Side-chain changes in a minibinder against ISCU

The binder covered a mixed surface of strands, loops and helices on the eukaryotic iron-sulfur cluster assembly enzyme ISCU, where exposed hydrophobic side chains and glycines lay among charged residues. Every complex described here was modeled, and every binding outcome is a prediction from those models rather than a measurement.

Target sequence: YIVSLQAGTALLLCTMLSEIHVVDHYENPRNVGSLDKNAKNVGTGLVGAPACGDVMKLQVEVDENGKITDARFKTFGCGSAIASSSLATEWVKGKTVDEALKIKNTDIAKELCLPPVKLHCSMLAEDAIRAALADYKLKQGPKSSEPGKNASVA

Starting binder, 73 residues: PLVIPRENYRIRRWRDKNEEYYILEIVDEDGEPYRFWMDPNDLEEDKEILEHVFEWARRKGISVEDIRYILNQ

Predicted structure:
Amino acid sequence: YIVSLQAGTALLLCTMLSEIHVVDHYENPRNVGSLDKNAKNVGTGLVGAPACGDVMKLQVEVDENGKITDARFKTFGCGSAIASSSLATEWVKGKTVDEALKIKNTDIAKELCLPPVKLHCSMLAEDAIRAALADYKLKQGPKSSEPGKNASVA
Amino acid sequence: PLVIPRENYRIRRWRDKNEEYYILEIVDEDGEPYRFWMDPNDLEEDKEILEHVFEWARRKGISVEDIRYILNQ
Repeated sequence: YIVSLQAGTALLLCTMLSEIHVVDHYENPRNVGSLDKNAKNVGTGLVGAPACGDVMKLQVEVDENGKITDARFKTFGCGSAIASSSLATEWVKGKTVDEALKIKNTDIAKELCLPPVKLHCSMLAEDAIRAALADYKLKQGPKSSEPGKNASVA
Repeated sequence: PLVIPRENYRIRRWRDKNEEYYILEIVDEDGEPYRFWMDPNDLEEDKEILEHVFEWARRKGISVEDIRYILNQ
């Protein structure tokens, strides 16, 4: 049936594209490295657990205008975990903190065409981003980037 | 080259532009490769992740404890 053939072809193509995208990031990871975790303008997120296998460290450097100027990662994990980390560092660069907080695991999974059994890798990457940005915000004080929420009360 | 093959893991040199890393690769019981890009000039920062690697390997029954010895020399 035409609809079934087209759906089957799209799934096969997505699976093949996932292998290409994941292999690209796996063989050529972007932004591998570390930033000074003690710097006030650097936020660090470390997420994962030994029982799950994957562990991701993601760091962002934020300028005085609230823009992410550099992002680095160190990940132990499978190809999908490394690809998710690598892609996440590429996507946060050039964004403001608020813009980077809008990145969702579903966006990462869709871009990499992750199969269902690997979706947790994109979730972990979103968690790493959020943890890094939360660490950065904590270093700036309660008012730096979220007007009205924590501004009036300790 | 500082690549020293081991029965439970591999460590290989990897270079990108002006940066050099060592790739730790461990294959699990299902044949799934797990990798970590180690920075020879920043091993203190790698320590937290390496502790996770050692605990993960212990749970899997994969012996990698000699990595700890090599890195602490």

At the start, the binder's fourth strand ran alongside target residues 74 to 78, with a backbone hydrogen bond from binder Arg35 to target Gly77. Its first helix stretched from target Lys57 and Lys74, across target Phe76, to target Pro50. Each variant was compared with the parent sequence, meaning the best design up to that point. Residues below belong to the binder unless assigned to the target.

1. The change p.Glu32Ile+p.Trp56Gln greatly weakened predicted binding. Glu32, in the fourth strand, had lain against target Cys78 and formed a salt bridge with target Lys118, whereas isoleucine found no lasting partner. In the helix, Trp56 had spanned target Pro50, Gly53 and Phe76, and glutamine reached only the last of these. Losing either the charge pair or the broad ring could have been costly, and this variant did not separate them.

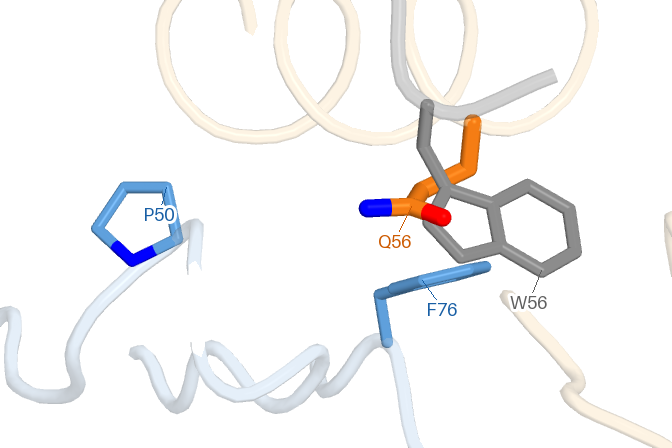
The p.Trp56Gln site near target Pro50 and Phe76, with the old binder laid onto the new pose, the old side chain gray, the new one orange and target residues blue. Dashes in these pictures mark polar contacts in a single prediction; the description keeps to bonds found in a majority of the models.

2. With p.Pro33Asn+p.Trp56Ile in the binder, predicted binding went down. Pro33 had only grazed the target from the fourth strand, and asparagine added a hydrogen bond to target Tyr26. Ile56 held on to target Gly53 and Phe76 but missed target Pro50, which also lost contact with His52 and Glu55. The helix's poorer coverage of that proline may have outweighed the new bond.

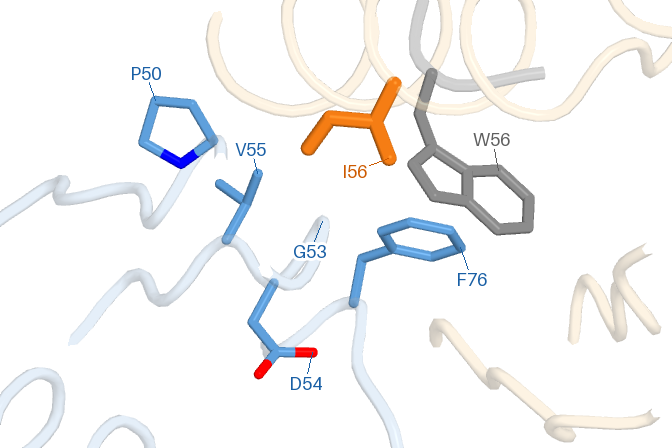
The p.Trp56Ile change beside target Pro50, Gly53, Asp54, Val55 and Phe76.

3. As a result of p.Ile49Lys, much of the predicted affinity was lost. Ile49, in the helix, had rested against target Lys74. The variant could not be placed reliably on the target, so its contacts were unknown. A likely difficulty was the arrival of a positive charge beside a target lysine, where a hydrophobic side chain had been.

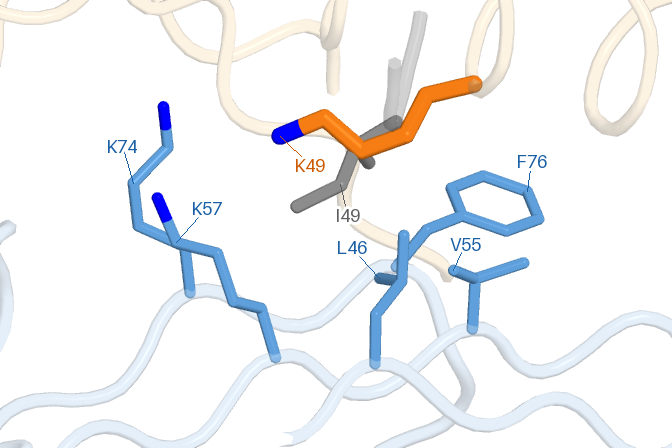
The p.Ile49Lys change with target Leu46, Val55, Lys57, Lys74 and Phe76.

4. The p.Glu48Ile+p.Val53Trp variant was expected to bind far more weakly than the parent sequence. Both positions lay in the helix, where Glu48 had touched target Leu46 and Val53 had met target Phe76. No dependable binding arrangement emerged. The jump in size at position 53 was a natural suspect, though the pair alone could not establish that.

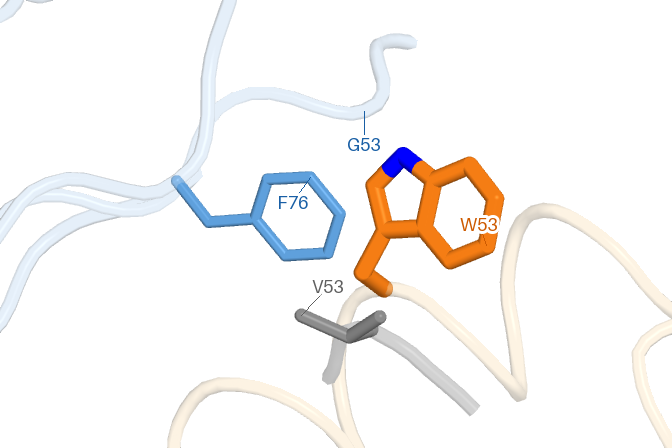
The p.Val53Trp change near target Gly53 and Phe76.

5. Taken alone, p.Val53Trp was predicted to bind much less tightly than the parent sequence. Again the model gave no trustworthy placement, so tryptophan was enough to do the damage without any change at position 48. Valine probably filled a confined space against target Phe76 that could not take an indole ring.

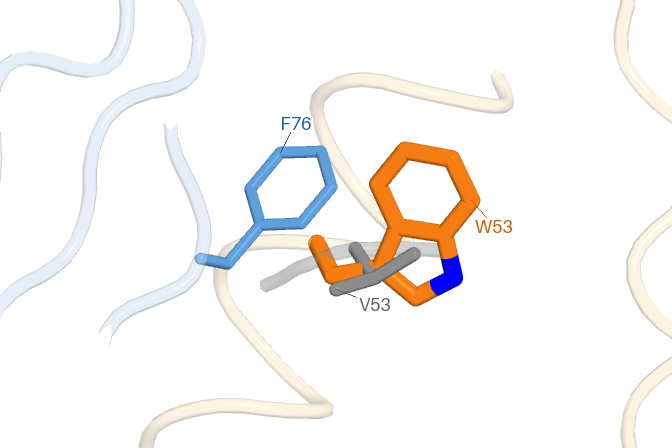
The p.Val53Trp change next to target Phe76.

6. The change p.Asp42Glu greatly improved predicted binding. Asp42, in the loop before the helix, had hydrogen-bonded to target Ser34. Glutamate formed a salt bridge with target Lys74, and farther along Arg59 gained contact with target Pro50. The extra methylene presumably let the same negative charge reach a lysine that was already paired with Asp46. This variant became the parent sequence.

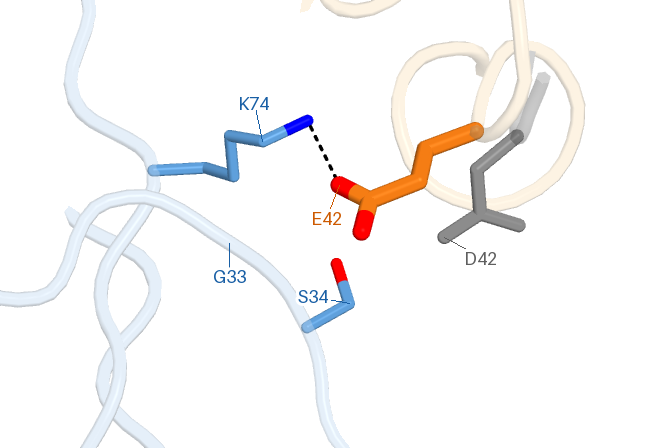
The p.Asp42Glu change with target Gly33, Ser34 and Lys74.

7. When p.Pro33Phe+p.Glu48Arg was made, computed binding went down sharply. Phe33 merely brushed target Gly77, Cys78 and Gly79, much as proline had, while Arg48 kept little of the glutamate's contact with target Leu46. These small differences hardly explained so large a loss. Reversing a charge near target Lys57, or giving up proline's backbone restraint, may have contributed.

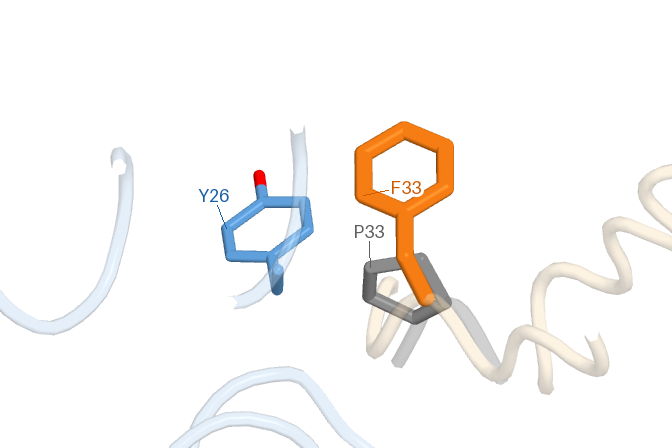
The p.Pro33Phe change beside target Tyr26.

8. Through p.Phe36Ser+p.Arg59Lys, predicted affinity was lost. Phe36, in the fourth strand, had covered target Lys74, Thr75 and Phe76. Serine still touched the phenylalanine and hydrogen-bonded to the threonine's backbone. In the helix, Arg59 had lain on target Pro50 and Ala51, but lysine scarcely reached the proline. The bridge from Glu42 to target Lys74 also disappeared, as did the contact of Trp56 with target Pro50. The new hydrogen bond apparently did not repay these combined losses.

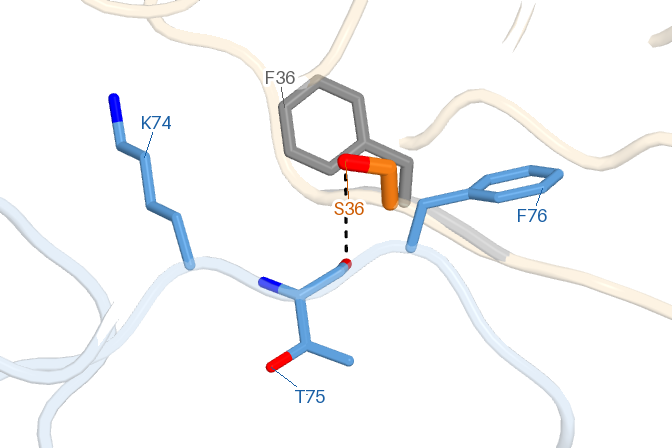
The p.Phe36Ser change against target Lys74, Thr75 and Phe76.

9. Compared with the parent sequence, p.Lys17His was expected to bind far more weakly. Neither side chain at this loop position made a persistent contact with the target in this comparison. Elsewhere, Trp14 gained contact with target Pro29, and Tyr34 with target Cys78. The contacts did not explain the result.

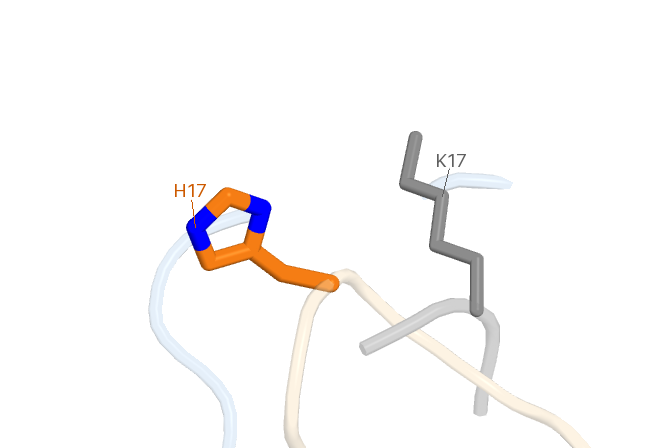
The p.Lys17His change, with the old binder laid onto the new pose and no target residue near enough to draw.

10. The p.His52Phe+p.Val53Ile variant was modeled as binding about as tightly as the parent sequence, which was retained. His52, in the helix, had touched target Ala49, Pro50 and Val55 and hydrogen-bonded to the backbone of target Gly53. Phenylalanine kept only the proline and valine contacts. Ile53 stayed on target Phe76, suggesting room for a modest increase in size. Ile26 and Phe36 each lost a contact, and Glu42 lost its bridge to target Lys74, with no evident net cost.

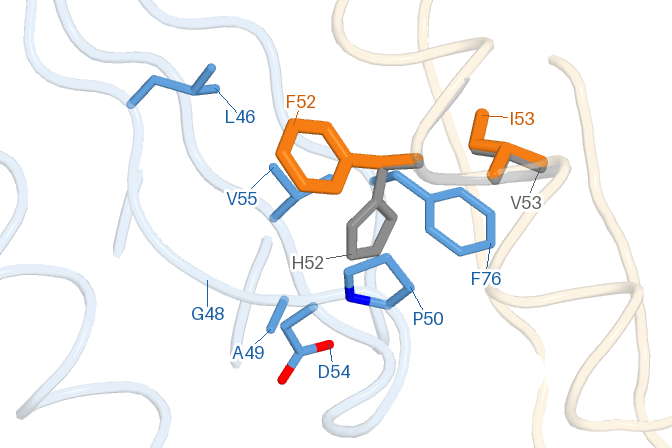
The p.His52Phe+p.Val53Ile changes among target residues including Leu46, Pro50, Val55 and Phe76.

11. The change p.Glu55Asp severely weakened predicted binding. Glu55 had leaned from the helix onto target Pro50. The shorter aspartate made no stable contact, and Trp56 also came off that proline. Since the charge was unchanged, reduced reach or aspartate's poorer fit to a helix offered the likelier explanation.

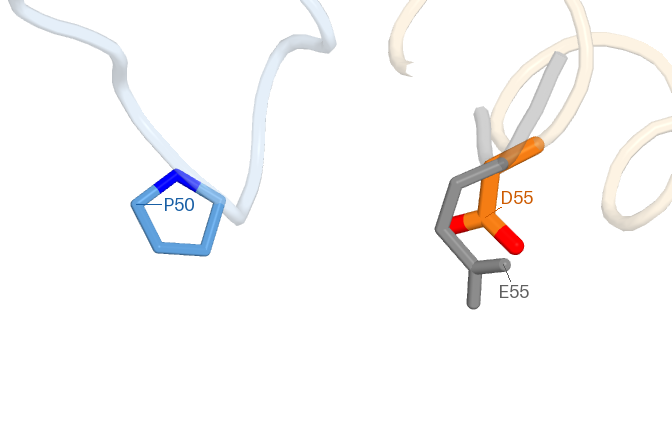
The p.Glu55Asp change near target Pro50.

12. With p.Glu45Asn+p.His52Phe in the helix, modeled binding went down. Asn45 preserved a hydrogen bond from its backbone to target Lys57 but gave up contact with target Ser34. Phe52 spread over target Ala49, Pro50, Gly53, Asp54, Val55 and Phe76, without the histidine's hydrogen bond, and Glu42 lost its bridge to target Lys74. Phe52 had been tolerated alongside Ile53, which cast some suspicion on removing the acid at position 45, but neither change was tested alone.

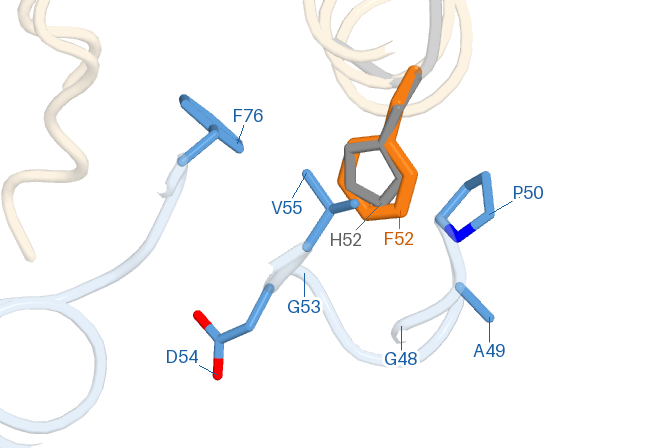
The p.His52Phe change among target residues including Ala49, Pro50, Gly53, Val55 and Phe76.

13. As a result of p.Asp39Gly, a great deal of predicted affinity was lost. Asp39, in the loop after the fourth strand, had only skimmed target Lys74. Glycine hydrogen-bonded to that lysine through its backbone, while Glu42 lost its salt bridge, Ile26 left target Phe76 and Phe36 left target Thr75. The same losses had been tolerated in variant 10, so a looser loop or the missing negative charge may have mattered more.

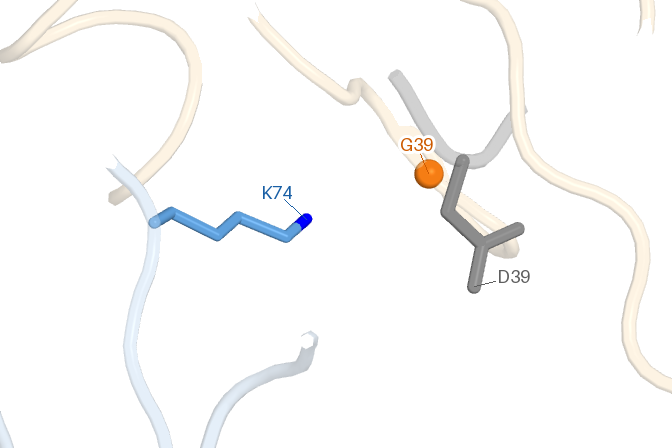
The p.Asp39Gly change beside target Lys74.

14. The p.Pro33Val+p.Tyr34Arg variant was expected to bind more tightly than the parent sequence. Valine, like proline, stayed at the fringe of the interface. Arg34 kept the tyrosine's contacts with target Gly53, Phe76 and Gly77, and added a hydrogen bond to the backbone of target Gly53 and a salt bridge with target Asp54. Elsewhere, Glu48 paired with target Lys57, and Glu42 and Glu45 settled against target Lys74. Arginine's long stem and charged tip plausibly suited this site, although its effect was not isolated. Both changes were carried forward with Glu42.

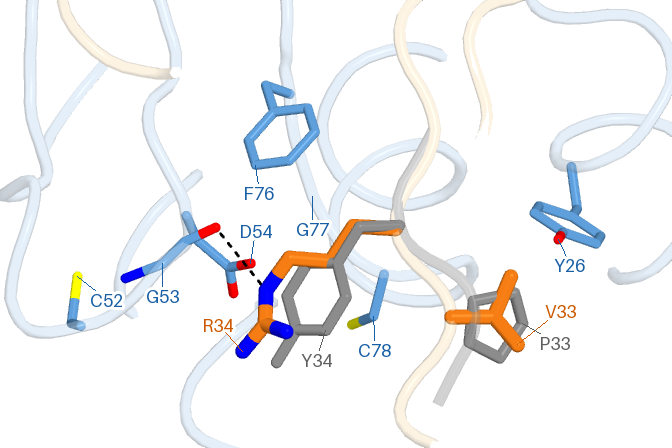
The p.Pro33Val+p.Tyr34Arg changes with target residues including Tyr26, Gly53, Asp54, Phe76 and Gly77.

15. The p.Tyr21His+p.Phe36Asn variant was predicted to bind much less tightly than the new parent sequence. At loop position 21, histidine still touched target Val32 but lacked the tyrosine's hydrogen bond to its backbone. Asn36 remained on target Phe76 and exchanged packing against target Thr75 for a bond to its backbone. The newly gained contacts of Glu42, Glu45 and Glu48 were also lost. Both polar replacements of Phe36 had thus fared poorly, though each came with a second change.

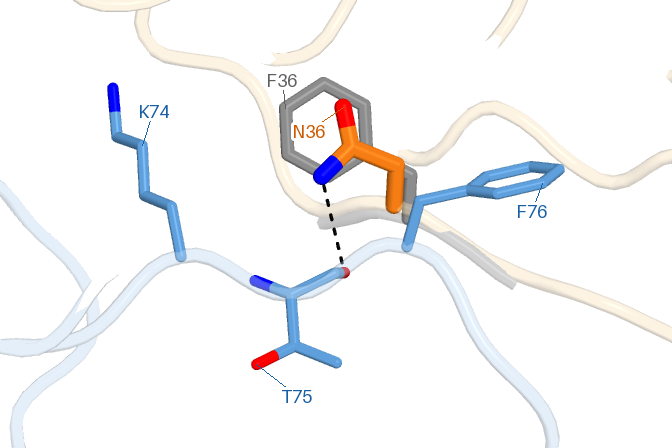
The p.Phe36Asn change against target Lys74, Thr75 and Phe76.

16. The change p.Trp37Val+p.Trp56Tyr greatly weakened computed binding. Trp37 had extended from the fourth strand into a hydrophobic patch formed by target Pro29, Val32 and Ile82, which valine failed to engage. Tyr56 retained target Gly53 and Phe76 but missed target Pro50. Tyr21 also let go of target Val32, and Lys17 lost a hydrogen bond that it made to target Asn28 in this parent sequence. Either smaller side chain may have left too much surface uncovered.

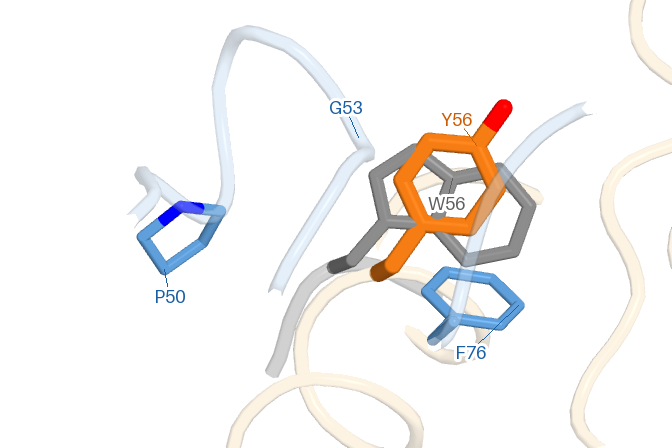
The p.Trp56Tyr change beside target Pro50, Gly53 and Phe76.

17. When p.Arg59Ala was made, predicted binding stayed about level, and the parent sequence was kept. Alanine gave up the arginine's contacts with target Pro50 and Ala51, and nothing else shifted. Those contacts seemed to contribute little, which in hindsight pointed toward Ser36 as the greater liability in variant 8.

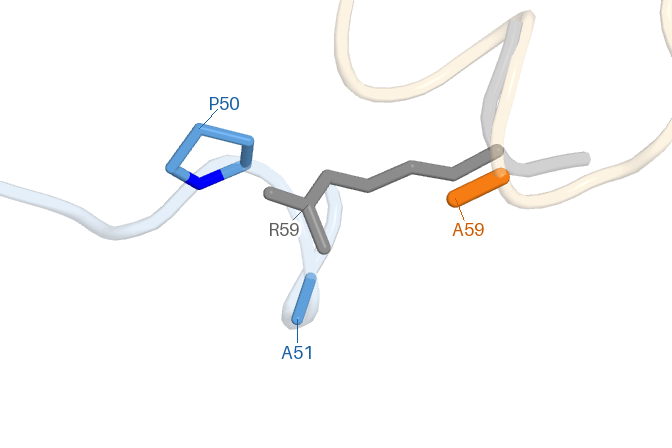
The p.Arg59Ala change near target Pro50 and Ala51.

18. As a result of p.Glu48Leu, predicted affinity was lost. Glu48 had formed a salt bridge with target Lys57, whereas leucine lay against target Leu46. Glu45 took over the pairing with that lysine, but both it and Glu42 stopped packing against target Lys74. A hydrophobic contact was apparently a poor exchange for the existing arrangement of acids around the two lysines.

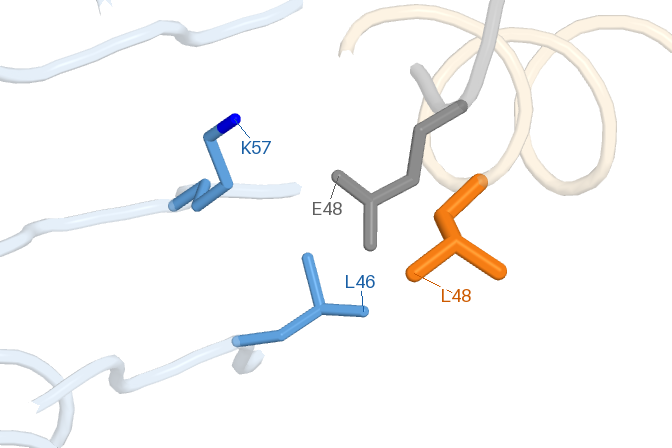
The p.Glu48Leu change with target Leu46 and Lys57.

The best design overall was variant 14, which carried p.Pro33Val+p.Tyr34Arg+p.Asp42Glu. Its interface was modeled with confidence, and it was predicted to bind far better than the starting binder.

Final sequence: PLVIPRENYRIRRWRDKNEEYYILEIVDEDGEVRRFWMDPNELEEDKEILEHVFEWARRKGISVEDIRYILNQ

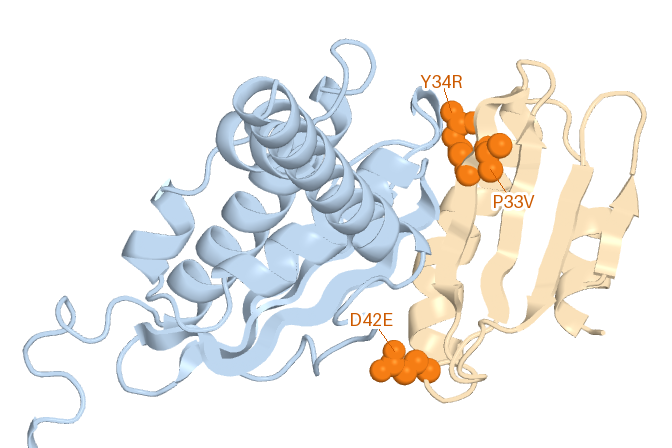
The whole final complex, with the target pale blue, the binder pale orange and the side chains of p.Pro33Val+p.Tyr34Arg+p.Asp42Glu as orange spheres.

The predictions favored a binder that surrounded target Phe76 with well-fitted hydrophobic side chains: Ile26, Phe36, a compact valine or perhaps isoleucine at 53, and Trp56, the only residue tried there that also reached target Pro50. Glu55 helped cover that proline, while Trp37 and Tyr21 covered the patch around target Val32. The case for these aromatic residues rested on paired changes.

Around this center, the models preferred complementary charges with enough reach. Glutamate at 42, facing target Lys74, was the clearest single gain, and it sat among Asp39, Glu45, Asp46 and a nonpolar Ile49. Glu48 suited target Lys57, and Arg34, introduced with Val33, suited target Asp54. Position 59 tolerated alanine. The predictions argued against tryptophan at 53, lysine at 49, leucine at 48, glycine at 39, a shorter acid at 55 and, for reasons the contacts left unclear, histidine at 17.